Reading a minibinder interface, one substitution at a time

A glutamine stands out on one helix of our target, a polar side chain among greasy neighbors, positioned to hydrogen-bond with a binder's backbone. The target is an HMA2 domain-containing protein from Treponema sp., possibly just one domain of it, and the design is a 66-residue, three-helix minibinder. All the structures and binding outcomes here are computed, not measured.

Target: MNISSFFPGRIRIRDEVLKDAEISGALRAAIESHEAIKNIDHNLRTGSVLIEYYVSKLPVEKLLTFQKELMELQQLCEHYNGKDKSAILKKIGELKEKLAL

Starting binder: MSIEDLLEEIKKLLSYLRKRRFIKAFLAIVVDAIQANTTDTERIEKILEIIIEILKEELEEEKEEQ

Structure prediction before any mutation:
Amino acid sequence: MNISSFFPGRIRIRDEVLKDAEISGALRAAIESHEAIKNIDHNLRTGSVLIEYYVSKLPVEKLLTFQKELMELQQLCEHYNGKDKSAILKKIGELKEKLAL
Amino acid sequence: MSIEDLLEEIKKLLSYLRKRRFIKAFLAIVVDAIQANTTDTERIEKILEIIIEILKEELEEEKEEQ
Repeated sequence: MNISSFFPGRIRIRDEVLKDAEISGALRAAIESHEAIKNIDHNLRTGSVLIEYYVSKLPVEKLLTFQKELMELQQLCEHYNGKDKSAILKKIGELKEKLAL
Repeated sequence: MSIEDLLEEIKKLLSYLRKRRFIKAFLAIVVDAIQANTTDTERIEKILEIIIEILKEELEEEKEEQ
């Protein structure tokens, strides 16, 4: 049995930074072309993204290398004040390039 | 601890974590990927134990930021 947040192939993220169209667009652009991604559905009003994916196509070994980068992104987003988003966009671009390798 | 026990612990820890939204989603996706693409039970158990330690540390840090 999967835990409830572990319904395979589906995850929802809600965060204030996702109300920003540029940040949400960068996140979509970073992951949408990956073969594991099935669907991405944004709601800018609520700051929500629903990501559906093919679990069997997830790049396990590559994902295991992303912990530090995701923690850095997390900290940048937690200090987001609605104005200075350049560091967030840069980090998302770096994640996009790493995922493409 | 069995893989089922480890997954139950991860589910519990994820449910307590309120603000670490991107890390929370990332770790949930990693668990999905490991279960679907790895057949080595010893490796699965080791990685799940590491994820539990990460979640415990993140939860402790979140509580300190009140």

That glutamine is target Q74. The binder's second helix lies between the target's helices and strands, with its other helices alongside. Each step makes one substitution in the binder and compares it with the baseline, the best design so far.

What does K11->N do? This first-helix lysine rests against target I3.

Result: Predicted binding is unchanged. Asparagine reaches I3 too, so the contact seems not to need lysine's length or charge.

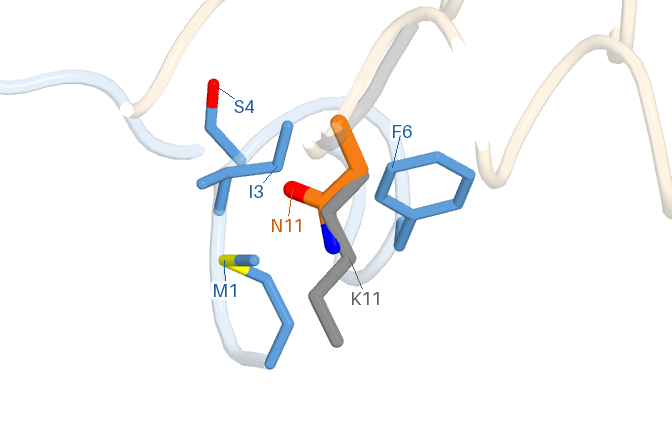
K11->N near target I3 and F6, with the old side chain gray, the new one orange and target residues blue. The close-ups each come from a single predicted structure, whose polar contacts are dashed; the description keeps to bonds found in a majority of the models.

How about R21->P, at the start of the second helix? The arginine hydrogen-bonds to the backbone of target R14, and its own backbone bonds to target Q74.

Result: Predicted binding is improved, and P21 joins the baseline. Both bonds go, but proline packs against target R14 and D15. Farther along, binder D32 bonds to the backbone of target G9, and binder A33 meets target V60. Proline often suits a helix's first turn and may steady this one.

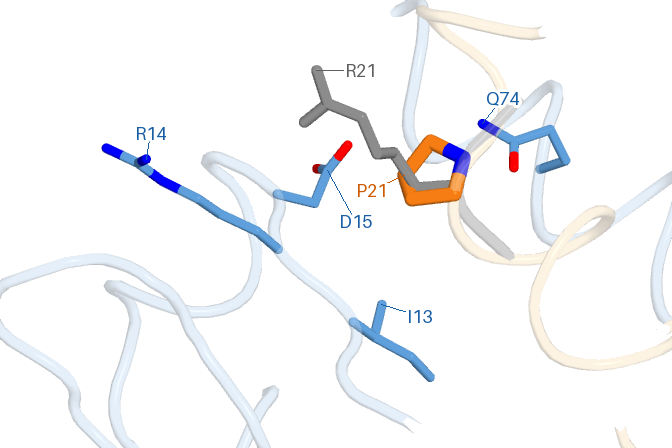
R21->P beside target R14, D15 and Q74.

What happens with I29->Y? This second-helix isoleucine nestles against target I11, Y53 and L58.

Result: The design is far less likely to bind, by the model, which finds no reliable placement for it. Tyrosine is probably too bulky for this hydrophobic spot.

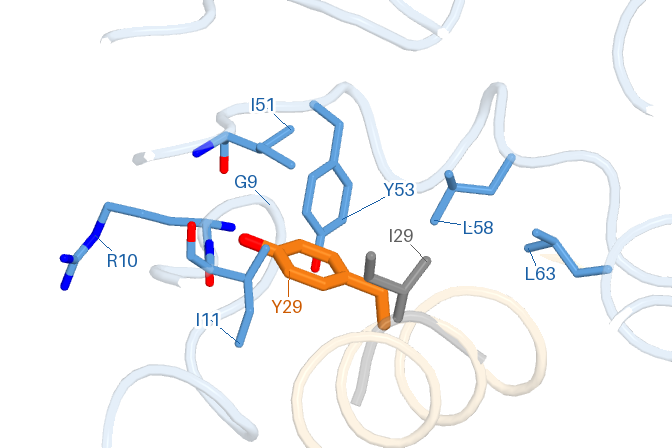
I29->Y, overlaid on the earlier design's pose, among target I11, Y53 and L58.

How does R43->P fare? This third-helix arginine forms a salt bridge with target E61.

Result: Predicted binding is reduced. Proline makes no lasting target contact, and binder V31 loses touch with target F6. The missing bridge, a disturbed helix or both could be responsible.

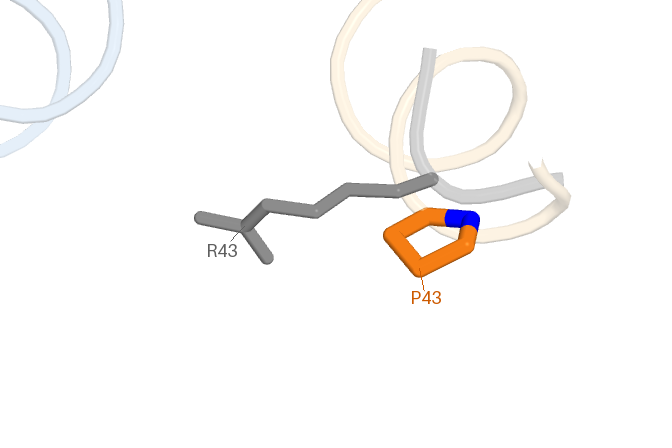
R43->P, with the old binder overlaid on the new pose and no target residue near enough to draw.

What about K19->Y, in the loop before the second helix? The lysine only grazes target Q74 and E78.

Result: Predicted binding holds steady. Tyrosine stays just as peripheral, apparently finding little to pack against.

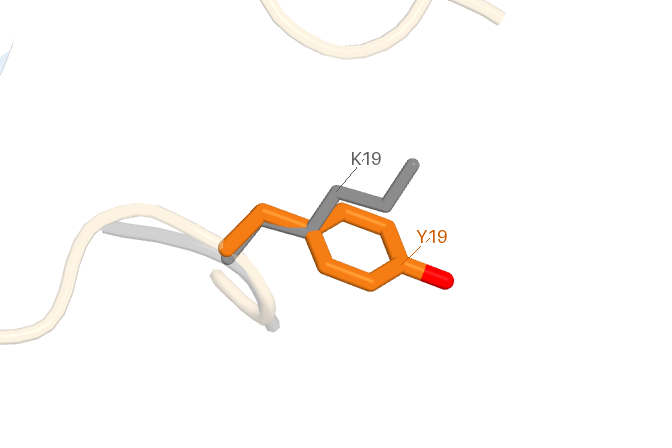
K19->Y, with no target residue near enough to draw.

What comes of I23->R? This second-helix isoleucine lies against target L70, M71 and Q74, and its backbone bonds to Q74.

Result: Binding is less likely, by the model. Arginine keeps those contacts and adds a hydrogen bond to the backbone of target Q67, but binder L14 parts from target F6 and binder I54 from Q67. The extra bond may not repay the cost of putting a charge on a greasy patch.

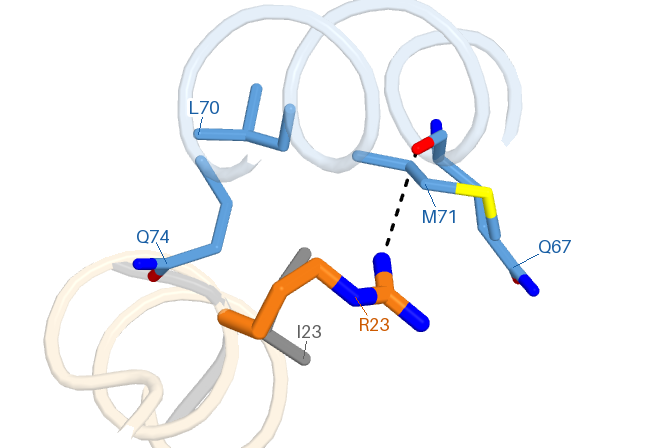
I23->R against target Q67, L70, M71 and Q74.

And F26->Q, a turn farther along? The phenylalanine ring sits among target L63, F66, Q67 and L70.

Result: Predicted binding is sharply reduced. Glutamine still touches L70 and bonds to the backbone of L63. Binder V30 and I34 pick up contacts, but binder F22 loses target V17 and L18, and binder L14 loses target F6. A smaller, polar side chain probably underfills the pocket and lets the helix shift.

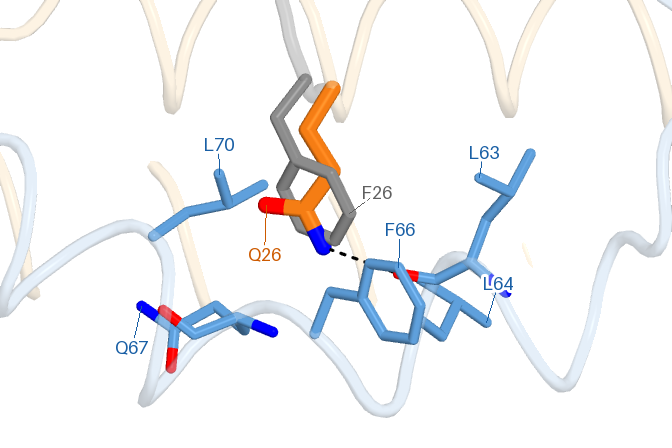
F26->Q among target L63, F66, Q67 and L70.

What does T38->V do, in the loop after the second helix? The threonine just brushes target V60.

Result: The design is more likely to bind, by the model, and V38 is carried forward. Valine also only brushes V60, so contacts don't explain the gain. Trading a hydroxyl for a methyl may suit the local surroundings.

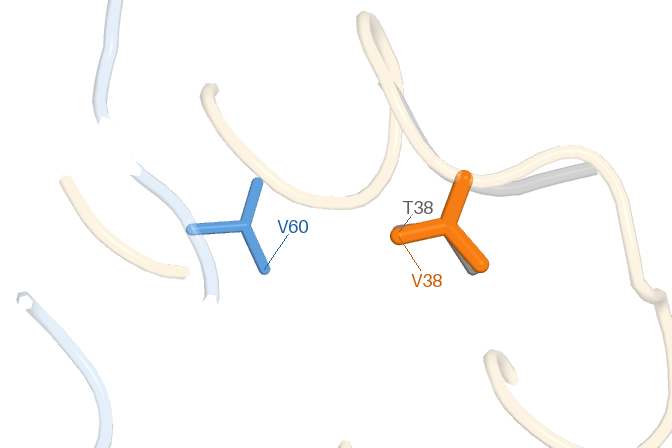
T38->V near target V60.

How about I51->V? This third-helix isoleucine has no consistent contact with the target.

Result: There is no real change in predicted binding. Valine also stays clear of the target, and the binder seems to tolerate the smaller side chain.

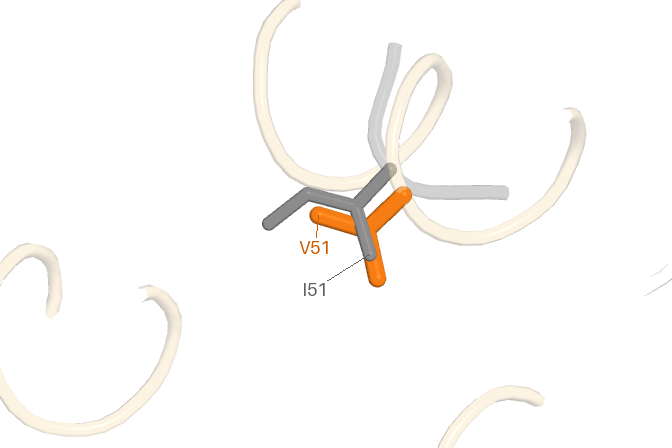
I51->V, with no target residue near enough to draw.

What happens with K11->E? In the current baseline, the lysine leans on target F6.

Result: Predicted binding stays about the same. Glutamate touches target M1 and I3 instead, again suggesting that charge matters little here.

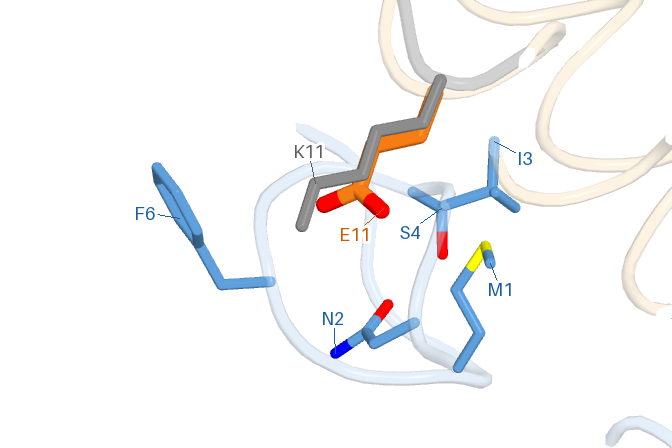
K11->E near target M1, I3 and F6.

And K11->L? This puts a hydrophobic side chain in place of the same lysine against target F6.

Result: Predicted binding is unchanged. Leucine only skims target I3, S5 and F6. With neutral polar, acidic and greasy replacements all tolerated, the position appears to contribute little, and K11 stays.

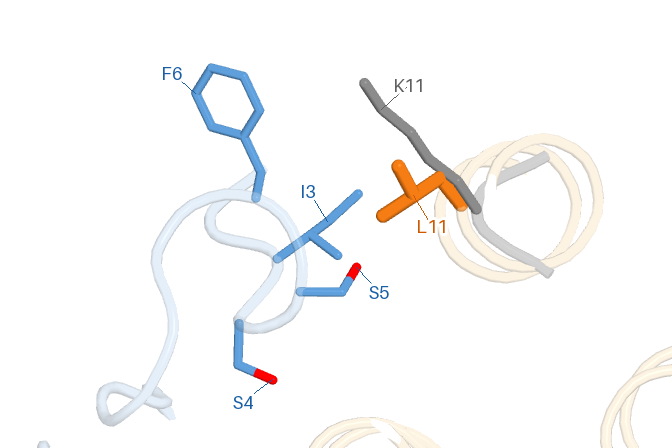
K11->L near target I3, S5 and F6.

How does I54->V fare? This third-helix isoleucine rests on target Q67.

Result: The design is about as likely to bind, by the model. Valine barely reaches target Q67 and M71, while binder P21 picks up contact with target R14. Close packing at position 54 seems optional.

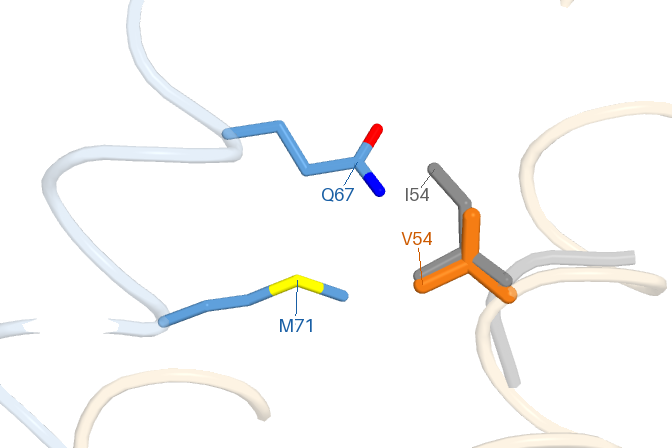
I54->V near target Q67 and M71.

What about N37->A, at the end of the second helix? The asparagine hydrogen-bonds to the backbone of target V55 and lies against target S56 and V60.

Result: Predicted binding is reduced. Alanine keeps only the V60 contact. The amide's bond probably helps pin down this end of the helix.

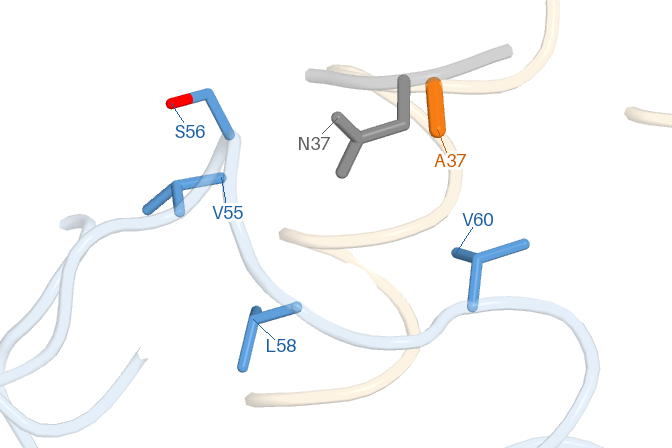
N37->A beside target V55, S56 and V60.

What comes of K24->D? This lysine, early in the second helix, makes no regular target contact.

Result: By the model, binding becomes less likely. Aspartate makes no regular contact either, but the interface shifts. Binder R18 replaces R20 in the salt bridge to target E78, binder P21 leaves target D15, and binder I54 leaves target Q67. Binder K11 and F22 gain target I3 and L73, respectively. The effect looks indirect, perhaps through altered charge or local helix geometry.

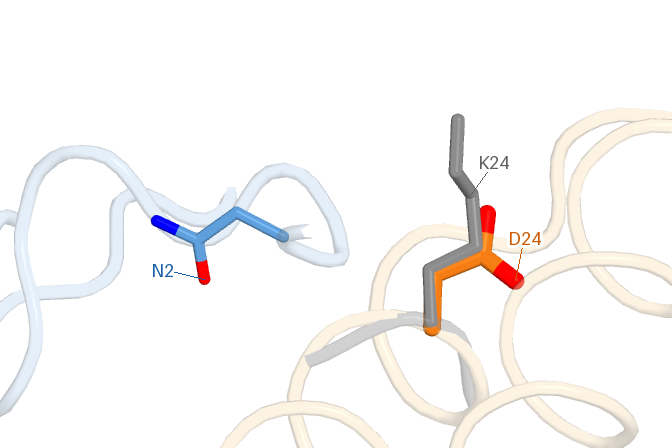
K24->D near target N2.

What does R20->A do? This loop arginine lies against target Q74 and forms the salt bridge with E78.

Result: Predicted binding is essentially unchanged. Alanine keeps the Q74 contact without the bridge. A charge pair at the interface's edge may be worth little, since water competes for both partners.

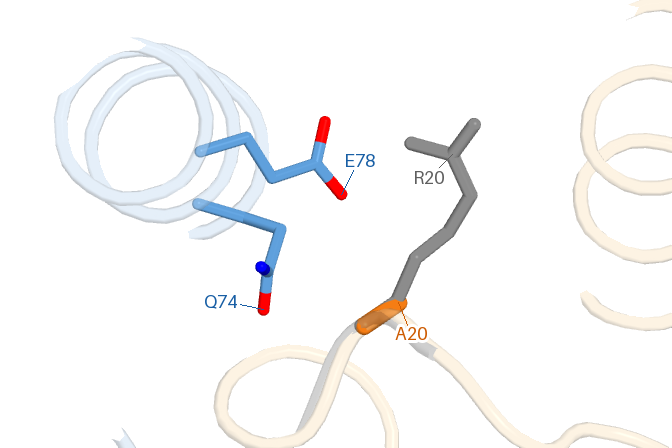
R20->A beside target Q74 and E78.

How about F22->K? This second-helix phenylalanine is surrounded by target I13, D15, V17, L18, Q74 and C77, and its backbone bonds to Q74.

Result: Predicted binding is greatly reduced, and no dependable complex emerges. Lysine probably cannot replace the ring's packing, and would bring a charge into a largely hydrophobic pocket.

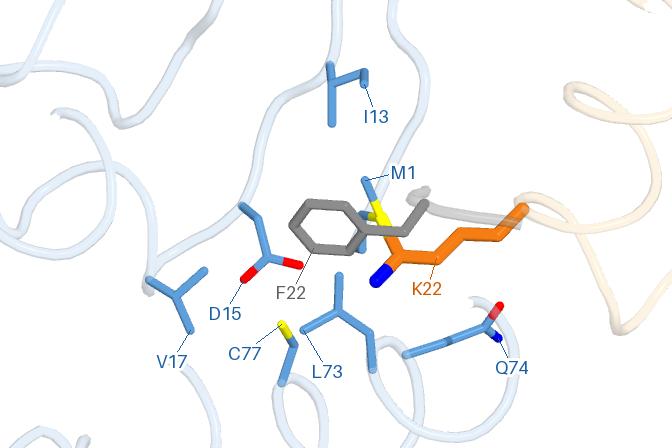
F22->K among target I13, D15, V17, Q74 and C77.

What happens with I34->K? This second-helix isoleucine makes only glancing contact with target V60.

Result: Binding is much less likely, by the model, and the binder has no convincing position on the target. So light a contact doesn't explain the loss. Isoleucine may support the binder's own core, where lysine would fit poorly.

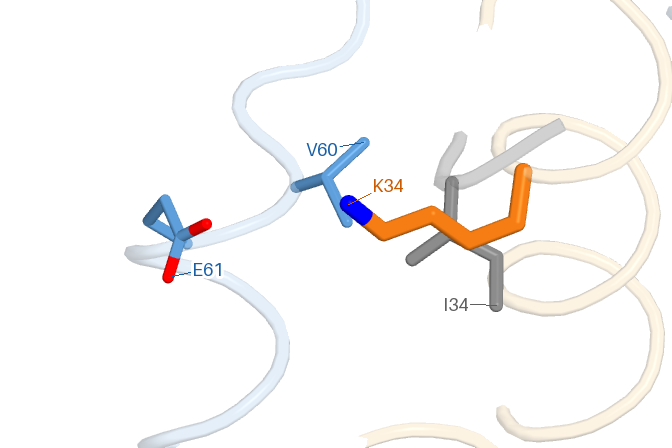
I34->K near target V60 and E61.

And E58->K, in the third helix? The glutamate scarcely touches target M71.

Result: Predicted binding stays level. Lysine settles against M71, binder P21 contacts target R14, and binder E65 is no longer close to the like-charged target E78. These changes look helpful but bring no clear benefit, so E58 stays.

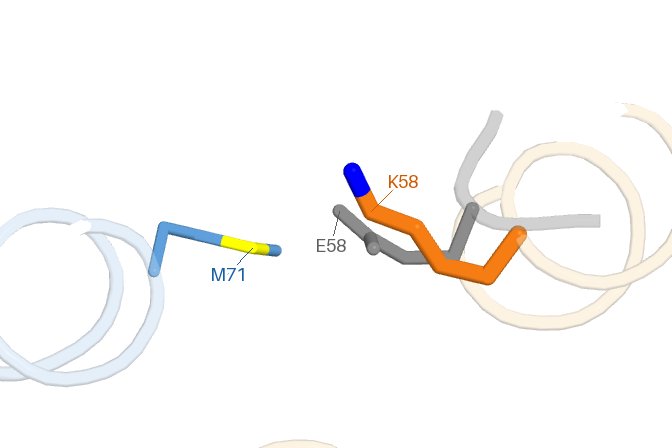
E58->K beside target M71.

The best design carries R21->P and T38->V. Its predicted binding is greatly improved over the start, and its interface is modeled with confidence.

Final binder: MSIEDLLEEIKKLLSYLRKRPFIKAFLAIVVDAIQANVTDTERIEKILEIIIEILKEELEEEKEEQ

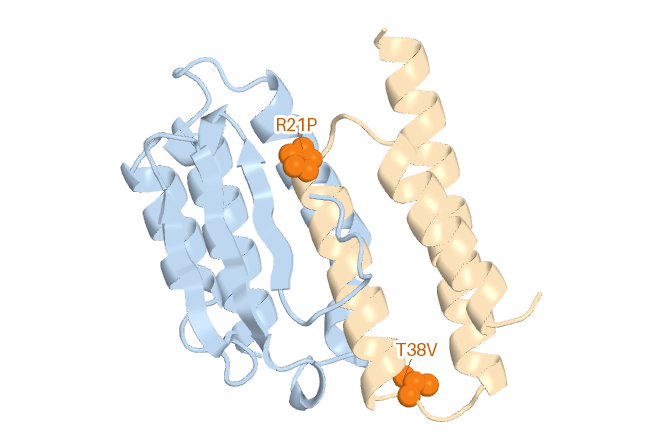
The final complex, with the target pale blue, the binder pale orange and side chains that differ from the start as orange spheres.

So what does this target want? The predictions favor a second helix with a closely fitting hydrophobic face. That means aromatic rings at binder 22, between target I13, V17, L18 and C77, and at binder 26, against target L63, F66 and L70. It also means isoleucine-sized aliphatic side chains at binder 23 and 29. Backbone bonds to target Q74 hold one end of this helix, and binder N37 bonds to the backbone of target V55 at the other.

Around that face, the model prefers proline at binder 21 and valine at 38, and favors keeping I34, K24 and R43, the partner of target E61. Binder positions 11, 19, 20, 51, 54 and 58 tolerate the substitutions tried, with no predicted gain. The changes to avoid, on these predictions, are polar or charged side chains at 22, 23, 26 and 34, a bulky ring at 29, aspartate at 24, alanine at 37 and proline at 43.